Designing a nanobody against an ABM domain protein

The target was an ABM domain-containing protein from Thermodesulfobacteriota, and the sequence used may represent a single domain of it. The binding site spanned helices, strands and a connecting loop, presenting a mixture of hydrophobic and charged side chains.

Target sequence: MILLTIHMKVAPEKRQELTQAMVSLMISIRRRKGCLHCKFYYSAEDPNELCLFERWGSRQALTEHLRSEHFKVLLGAMSLLMEPHETRFFIEAPHFTIPGTENLCWMEMRQD

The starting binder was a nanobody of 112 residues: EVQLVESGGGLVQAGGSLRLSCVASGIDLSDDFMAWYRQPPGNERDWVATIFRTLINYADSVKGRFTVSRDNAKNTLYLQMNSLEPEDTATYYCWDFFDDIWGQGTLVTVSS

Modelled complex:
């Protein structure tokens, strides 16, 4: 079981547009084989802090998701609608057997 | 077949710089989930940096000194290492998450 969490910060004027894009994409993501959970949340403390929370049954299912056109569209929407360098991509895989992969991994979004 | 070949290691004085290369074949790096790891002598492999499309992250110990980048035309991943310290001495590996493939490594020795 693998957890994927994407923490985002959005400008207030773009929040509704991001939410609409995310709701549309989540329908497709939930239908993928191996998707156990996919939800989009707002922070109660800061409504411009957003979290996409995904659970995947296997490394292969997560790999196919990350390679998918739906995920490319997701990253594209995030790049256009969110504050640069405020996005954190987080993968937790508690049963990884590869040396040096026990650490939590997160990434910053870069604008290019 | 998928293959990763690291190069660019060597002996450098503390405070110096090196640029490591990881040349990939059998995969397209532009859409791949790649990481740099290092193994200090007599120790386990440590995570250094991860890159996936526009998402990048670094270990705290190298943040601000190391930069990961990619040249898609050459199908090559780079690690620019600046302000090197003796504790950066290690064999450096590139790793492909999707195919679970490691390179052979390239040795970096930082002298005081």
């Amino acid at each position: 079981m693998i957890l994927l969490t994407i923490h985002m910060k959005v400008a207030p004027e773009k929040r509704q547009e991001l939410t609409q894009a995310m709701v549309s994409l989540m329908i497709s993501i939930r239908r993928r084989k191996g998707c156990l959970h996919c939800k989009f949340y707002y922070s109660a403390e800061d409504p411009n802090e957003l979290c996409l929370f995904e659970r995947w049954g296997s490394r292969q299912a997560l790999t196919e998701h990350l390679r998918s056109e739906h995920f490319k569209v997701l990253l594209g929407a995030m790049s256009l609608l969110m504050e640069p360098h405020e996005t954190r991509f987080f993968i937790e895989a508690p049963h990884f057997t590869i040396p040096g992969t026990e650490n939590l991994c997160w990434m910053e979004m870069r604008q290019d | 077949e998928v293959q990763l070949v690291e190069s660019g290691g060597g002996l450098v004085q503390a405070g110096g710089s090196l640029r490591l290369s990881c040349v990939a074949s059998g995969i397209d790096l532009s859409d791949d989930f790649m990481a740099w790891y290092r193994q200090p002598p007599g120790n386990e492999r440590d995570w250094v940096a991860t890159i996936f499309r526009t998402l990048i992250n670094y270990a705290d110990s190298v943040k601000g000194r190391f930069t990961v980048s990619r040249d898609n035309a050459k199908n090559t991943l780079y690690l620019q290492m600046n302000s090197l310290e003796p504790e950066d001495t290690a064999t450096y590996y590139c790793w492909d998450f999707f195919d679970d493939i490691w390179g052979q490594g390239t040795l970096v020795t930082v002298s005081s």

All structures and outcomes here were computed rather than measured, so every effect on binding is a prediction. Residues are numbered sequentially along each chain, not by an antibody scheme. Each step applied one or more edits to the template, meaning the best design so far.

In the starting model, Phe33 of the binder's CDR1 lay against target Leu66, Ile91 and Met107. CDR2 placed Phe52 on target Leu66 and Phe71 and made hydrogen bonds to the target backbone at Trp106, Glu108 and Arg110. CDR3 met the target's helical surface from Arg59 to Arg67.

The first step, Leu55Phe in CDR2, increased the binder's predicted affinity for the target. Leucine had touched target Phe89, Met107 and Met109. Phenylalanine kept these neighbors and, in a shifted pose, also reached Leu75, Thr87 and Glu108. Elsewhere, binder Phe52 gained contact with target Phe89, while binder Phe33 left target Leu66. The larger, flat ring probably filled the mostly hydrophobic space between helix and strands more completely. This variant became the template.

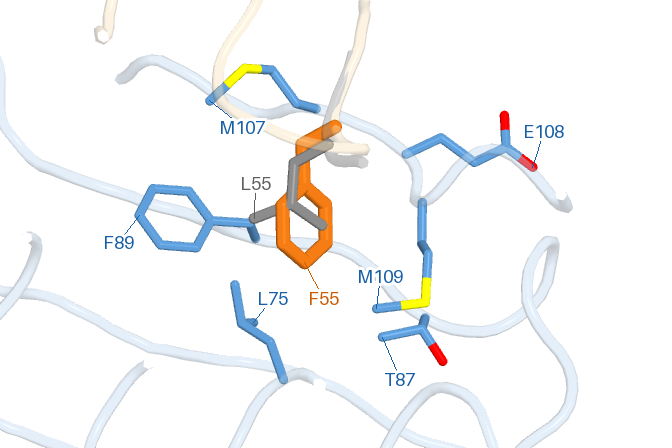
Leu55Phe, with the old side chain in gray, the new one in orange, and target residues including Leu75, Phe89, Met107 and Met109 in blue. Dashes in these pictures mark polar contacts in a single prediction; the text counts only contacts that most of the models share.

Adding Phe55Leu/Phe98Leu to the binder was expected to make binding much weaker. The first edit removed the new ring, and the second removed a CDR3 ring that had rested on target Thr63, Leu66 and Arg67. The variant could not be placed reliably on the target. Because Leu55 had supported a defined pose in the starting design, the loss of Phe98 probably contributed. The template was unchanged.

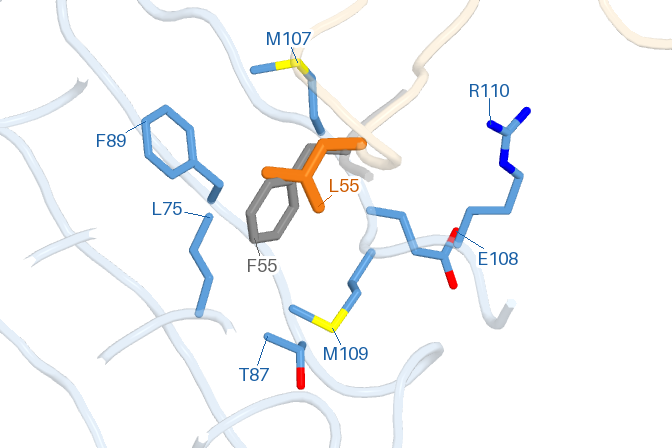
Phe55Leu overlaid on the earlier pose, near target Leu75, Phe89, Met107 and Met109.

Asp99Glu/Asp100Gln rendered the binder, by prediction, more potent than the template at binding the target. In CDR3, Asp99 had lacked a steady partner, whereas the longer Glu99 formed a salt bridge with target Arg67. Asp100 had hydrogen-bonded to target His95, and Gln100 instead lay against target Arg59 and bonded to the backbone of target Thr97. The pose shifted, bringing binder Trp102 onto target Pro99 and letting the backbone of binder Phe98 bond to Arg59. An extra methylene in each side chain plausibly supplied useful reach, although this step alone could not divide the credit. Both edits were carried forward.

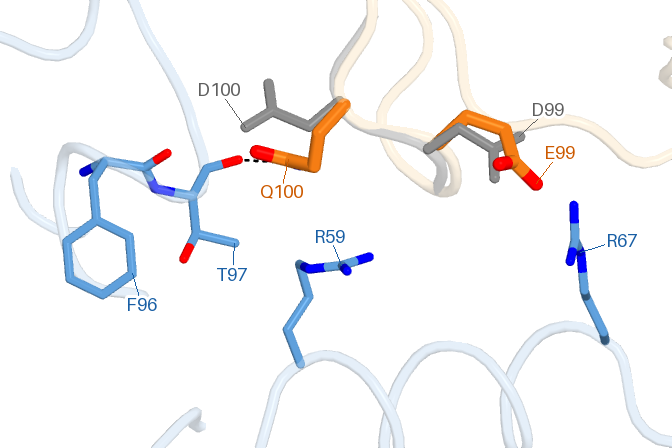
Asp99Glu/Asp100Gln with the two binders superposed, beside target Arg59, Arg67, Phe96 and Thr97.

Within the binder, the Phe33Tyr/Arg53Phe change greatly decreased modeled affinity. In the current template, Phe33 touched target Leu66, Ile91, Met107 and Met109, but tyrosine retained only Ile91. Binder Arg53 had bonded to the backbone of target Leu66, and phenylalanine lost that bond while resting on target Lys72 and Leu75. A hydroxyl is costly to bury among nonpolar groups, which may explain part of the decline, but either edit could have been responsible. Neither was kept.

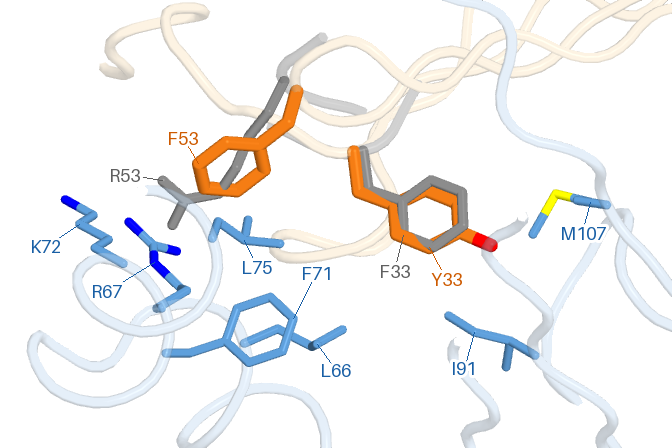
Phe33Tyr/Arg53Phe among target Leu66, Lys72, Leu75, Ile91 and Met107.

With Phe98Leu/Glu99Lys added, binding was predicted to be far weaker, and no dependable pose emerged. In the template, both binder residues engaged target Arg67, one by packing and the other through a salt bridge. Shrinking the ring while placing a positive charge near that arginine could have undermined both interactions. The pair was discarded.

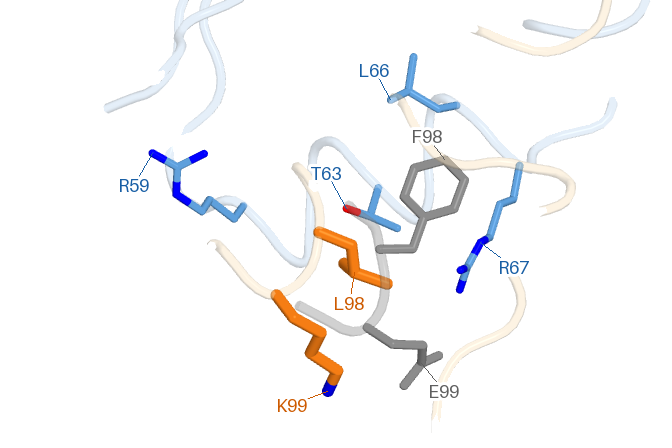
Phe98Leu/Glu99Lys beside target Arg59, Thr63, Leu66 and Arg67.

Gln100Asp left the binder less potent than the template in the computed comparison. Aspartate returned to target His95, giving up glutamine's contacts with target Arg59 and Thr97. As the pose shifted, binder Phe98 lost its backbone bond to Arg59 and binder Trp102 left target Pro99. Since Glu99 was still present, this reversal showed that glutamine made a contribution of its own, and Gln100 stayed.

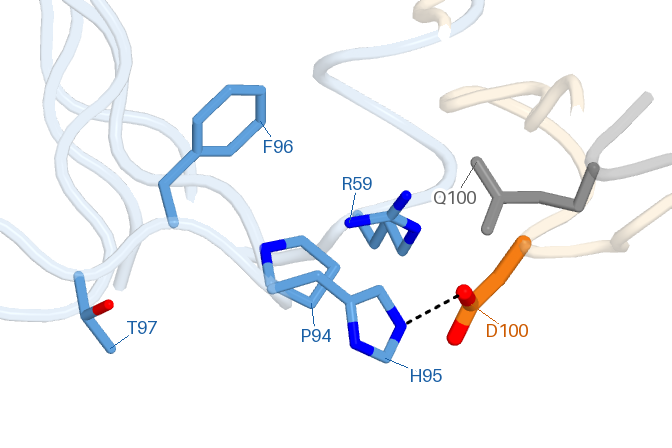
Gln100Asp near target Arg59, His95, Phe96 and Thr97.

The single edit Phe33Leu sharply lowered the binder's predicted affinity. Where the ring had packed against target Leu66, Ile91, Met107 and Met109, leucine only grazed Ile91 and Met109. Hydrophobic character alone therefore seemed insufficient, and the patch probably required the breadth of the ring. The template retained Phe33.

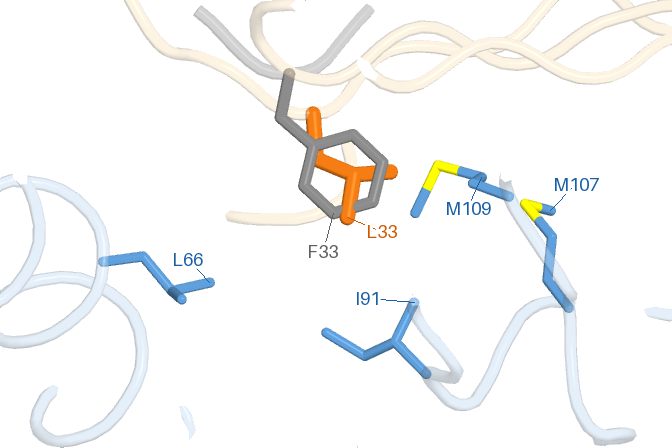
Phe33Leu facing target Leu66, Ile91, Met107 and Met109.

Introducing Phe33Arg/Phe55Ile was expected to weaken binding greatly. In the template, Phe55 now lay against target Leu75, Thr87, Phe89, Met109, Arg110 and Gln111, sharing Met109 with binder Phe33. The variant had no trustworthy pose from which to read new contacts. A charge in one hydrophobic patch and a smaller, branched side chain in the next were both plausible liabilities, and the edits were dropped.

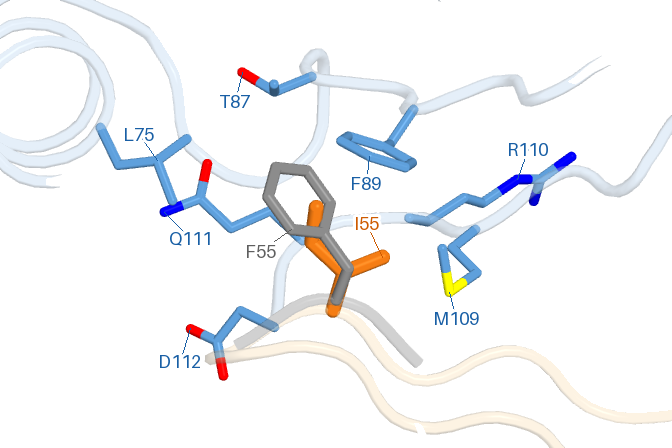
Phe55Ile overlaid on the earlier pose, among target Leu75, Thr87, Phe89 and Met109.

Relative to the template, Thr54Ile/Phe55Gln gave a binder predicted to be far less potent. Binder Thr54 had made a backbone hydrogen bond with target Asp112, but the variant's placement was too uncertain to show whether it survived. Polar glutamine was probably a poor substitute for a ring beside target Leu75 and Phe89, though its effect could not be separated from that of isoleucine. The template stood.

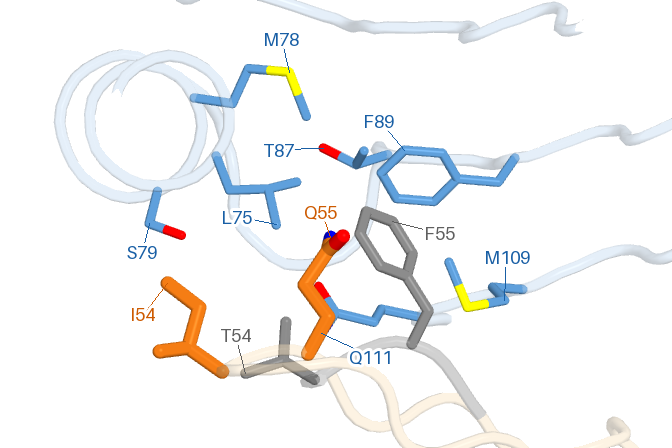
Thr54Ile/Phe55Gln near target Leu75, Met78, Phe89 and Met109.

The Phe55Leu/Gln100Asp change caused a large fall in computed affinity. Leucine kept target Phe89 and the stretch from Met109 to Gln111 but no longer reached Leu75 or Thr87. Aspartate formed a salt bridge with target Arg59 this time, while the bond to target Thr97 disappeared. Both residues had already fared worse in single comparisons, and the new ion pair evidently did not compensate. Neither reversal was adopted.

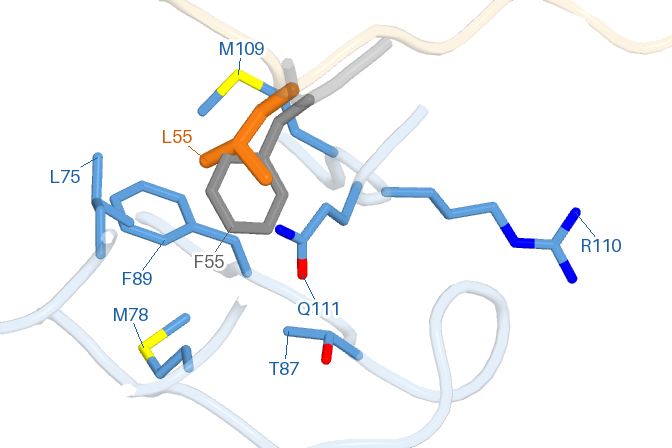
Phe55Leu among target Leu75, Thr87, Phe89 and Met109.

Adding Phe33Leu/Phe52Leu made the modeled binding much weaker. Binder Leu33 made only glancing contact with target Leu66 and Ile91. Binder Leu52 kept target Phe71 and Phe89 and gained Leu75, but lost Leu66 and Met109, and the pose shifted. Because Phe33Leu had been very damaging alone, this step said little about position 52. Both rings remained in the template.

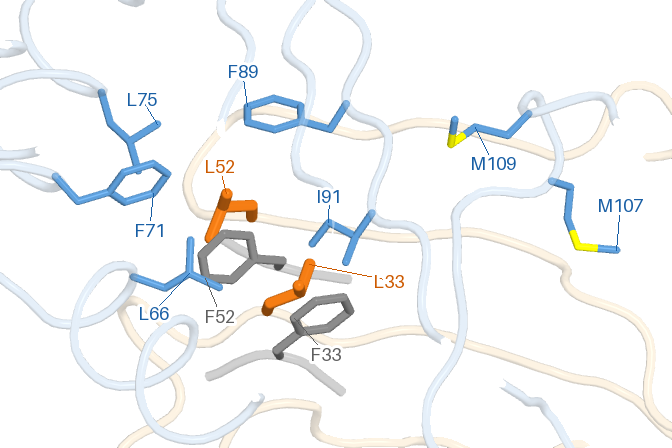
Phe33Leu/Phe52Leu beside target Leu66, Phe71, Phe89 and Ile91.

Arg53Tyr/Trp95Val was predicted to render the binder much less potent than the template, and it yielded no credible pose. Binder Arg53 had bonded to the backbone of target Leu66 and touched Leu75, while binder Trp95 had rested on target Pro99. Aromatic rings pack well against proline, and valine may have been too short to substitute, but the two edits could not be judged separately. Both were set aside.

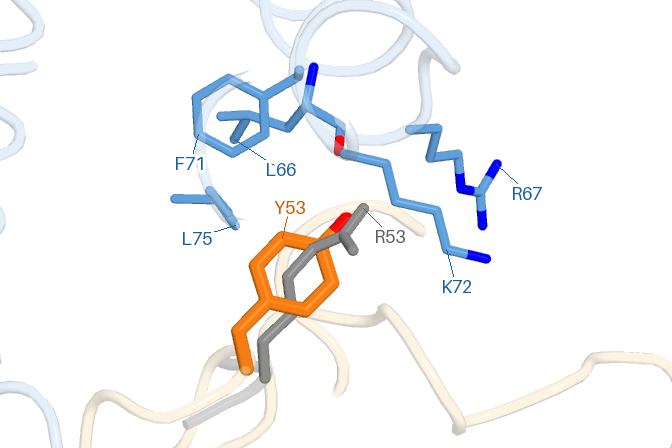
Arg53Tyr overlaid on the earlier pose, near target Leu66, Phe71, Lys72 and Leu75.

Within CDR3, the Phe98Pro change greatly reduced the expected affinity. Proline still touched target Leu66 and Arg67, but the binder adopted a different pose. Packing against target Thr63 was lost, and the residue's backbone hydrogen bond moved from target Arg59 to Thr63. Proline offers less surface and restricts the backbone, so it may have both uncovered the helix and reshaped the loop. Phe98 was retained.

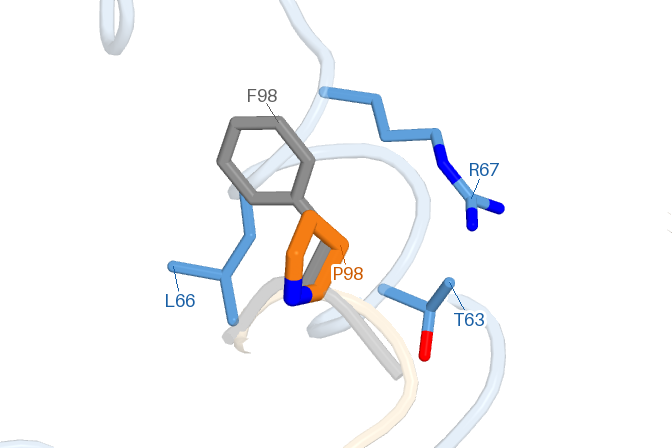
Phe98Pro with the two binders superposed, beside target Thr63, Leu66 and Arg67.

Adding Asp31Lys/Gln100Asp was predicted to loosen binding greatly. Binder Asp31 had no steady partner in the template, and lysine merely brushed target Arg67 and Glu69. Binder Asp100 again paired with target Arg59 without bonding to Thr97, and binder Asp32 gained a salt bridge to target Arg67. Losing glutamine probably accounted for some of the decline, but the contacts did not explain its size. The pair was rejected.

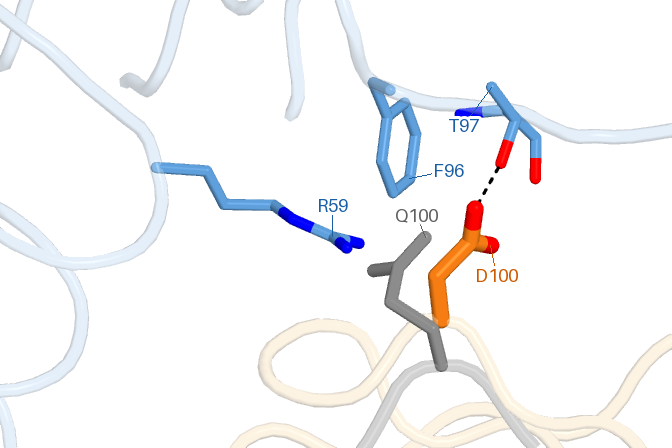
Gln100Asp beside target Arg59, Phe96 and Thr97.

Gln100Asn made the modeled binder less potent than the template. Asparagine still lay against target Arg59 but lacked the hydrogen bond to the backbone of target Thr97. It carries the same amide on a shorter side chain, which suggested that glutamine's advantage over aspartate involved length and not merely the removal of charge. Gln100 was kept.

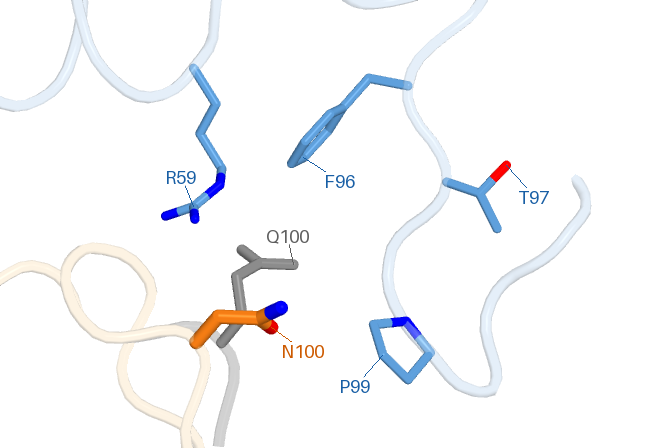
Gln100Asn near target Arg59, Phe96, Thr97 and Pro99.

The Arg53His/Phe55Arg change steeply decreased predicted affinity and left the binder's position unresolved. Histidine may have been too short to reach the backbone of target Leu66 as Arg53 had, and the new arginine brought a charge to the position facing target Leu75, Phe89 and Met109. Neither explanation was tested alone, and the template was unchanged.

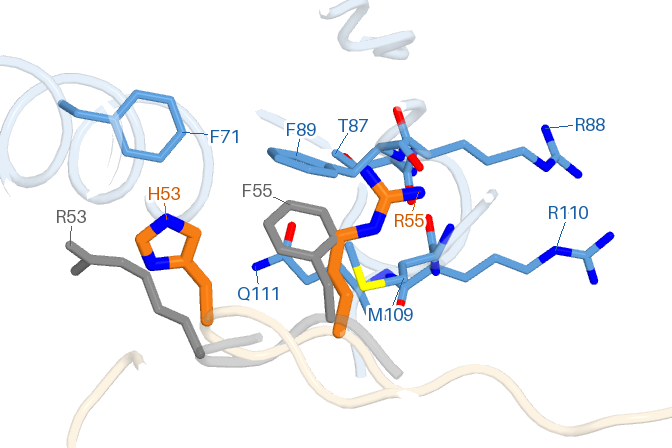
Arg53His/Phe55Arg overlaid on the earlier pose, near target Phe71, Thr87, Phe89 and Met109.

With Phe55Ile/Phe98Thr in the binder, binding was expected to be far weaker. Small, beta-branched residues replaced the CDR2 ring beside target Phe89 and the CDR3 ring beside target Leu66 and Arg67. No reliable complex resulted, perhaps because packing was diminished in both regions at once. These edits were not carried forward.

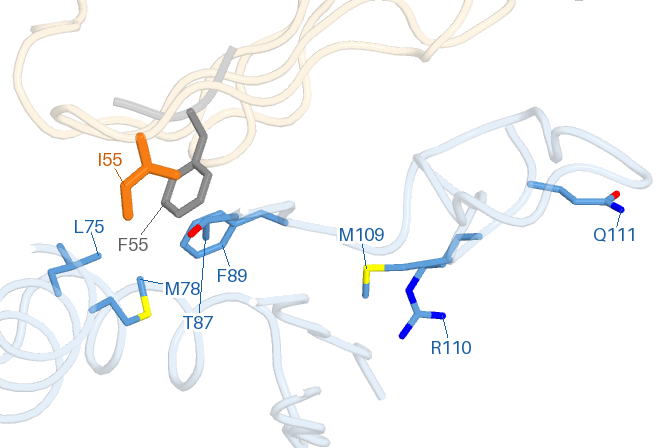
Phe55Ile among target Leu75, Met78, Phe89 and Met109.

Thr50Met/Thr54Pro was predicted to render the binder more potent than the template. Thr50 had touched target Met107 and Met109, whereas methionine lay against Cys105 and Met107. Proline added packing against target Leu75 and Met109, and the backbone bond at this position moved from target Asp112 to Arg110. Binder Asp31 regained a salt bridge to target Lys72 seen in the starting model, although binder Arg53 lost its contacts with target Leu66 and Leu75. More nonpolar surface and a stiffer CDR2 may both have helped, but neither edit was isolated. Both were kept.

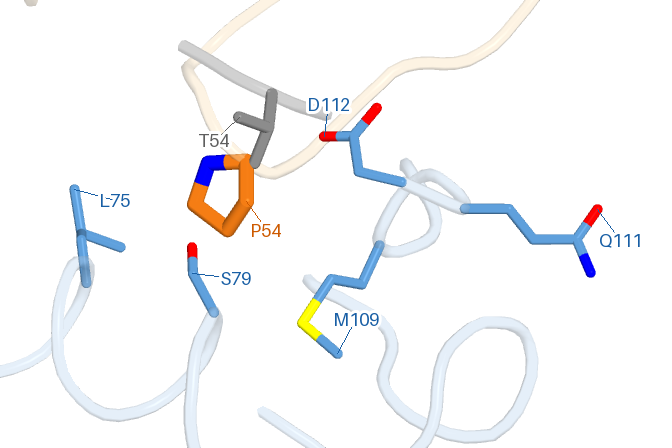
Thr54Pro near target Leu75, Ser79, Met109 and Asp112.

The best design overall carried Thr50Met/Thr54Pro/Leu55Phe/Asp99Glu/Asp100Gln. Its predicted binding was far better than that of the starting nanobody, although its interface was modeled with only moderate confidence.

Final sequence: EVQLVESGGGLVQAGGSLRLSCVASGIDLSDDFMAWYRQPPGNERDWVAMIFRPFINYADSVKGRFTVSRDNAKNTLYLQMNSLEPEDTATYYCWDFFEQIWGQGTLVTVSS

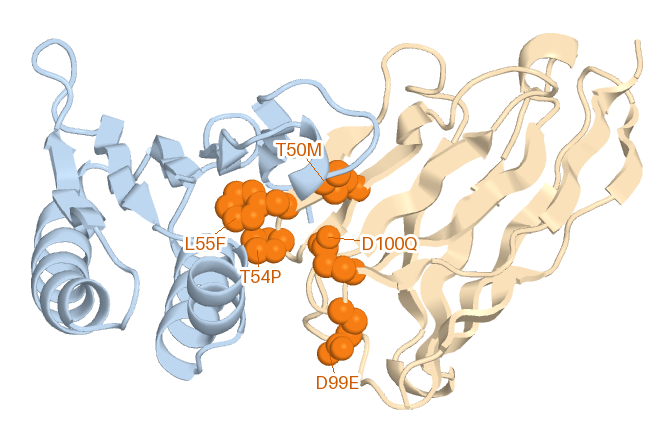
The whole final complex, with the target in pale blue, the binder in pale orange, and the side chains that differ from the start as orange spheres.

Against this target, the predictions favored a hydrophobic core built on phenylalanines. Binder Phe33 covered target Leu66, Ile91 and Met107, binder Phe55 filled the space around target Leu75, Thr87, Phe89 and Met109, and binder Phe98 lay along target Thr63, Leu66 and Arg67. Binder Phe52 also belonged to this core, though it was never tested alone. Met50 and Pro54 were favored as a pair, within a CDR2 that bonded to the target backbone through positions 54, 56 and 57.

At the polar edge, the predictions favored reach: glutamine at binder position 100 beside target Arg59 and, on less direct evidence, glutamate at 99 opposite target Arg67. They disfavored shortening the side chain at 100, and every variant that replaced phenylalanine at 33, 55 or 98 with a smaller, polar or charged residue fared much worse, though often alongside another edit. New salt bridges did not rescue variants that had given up these preferred side chains.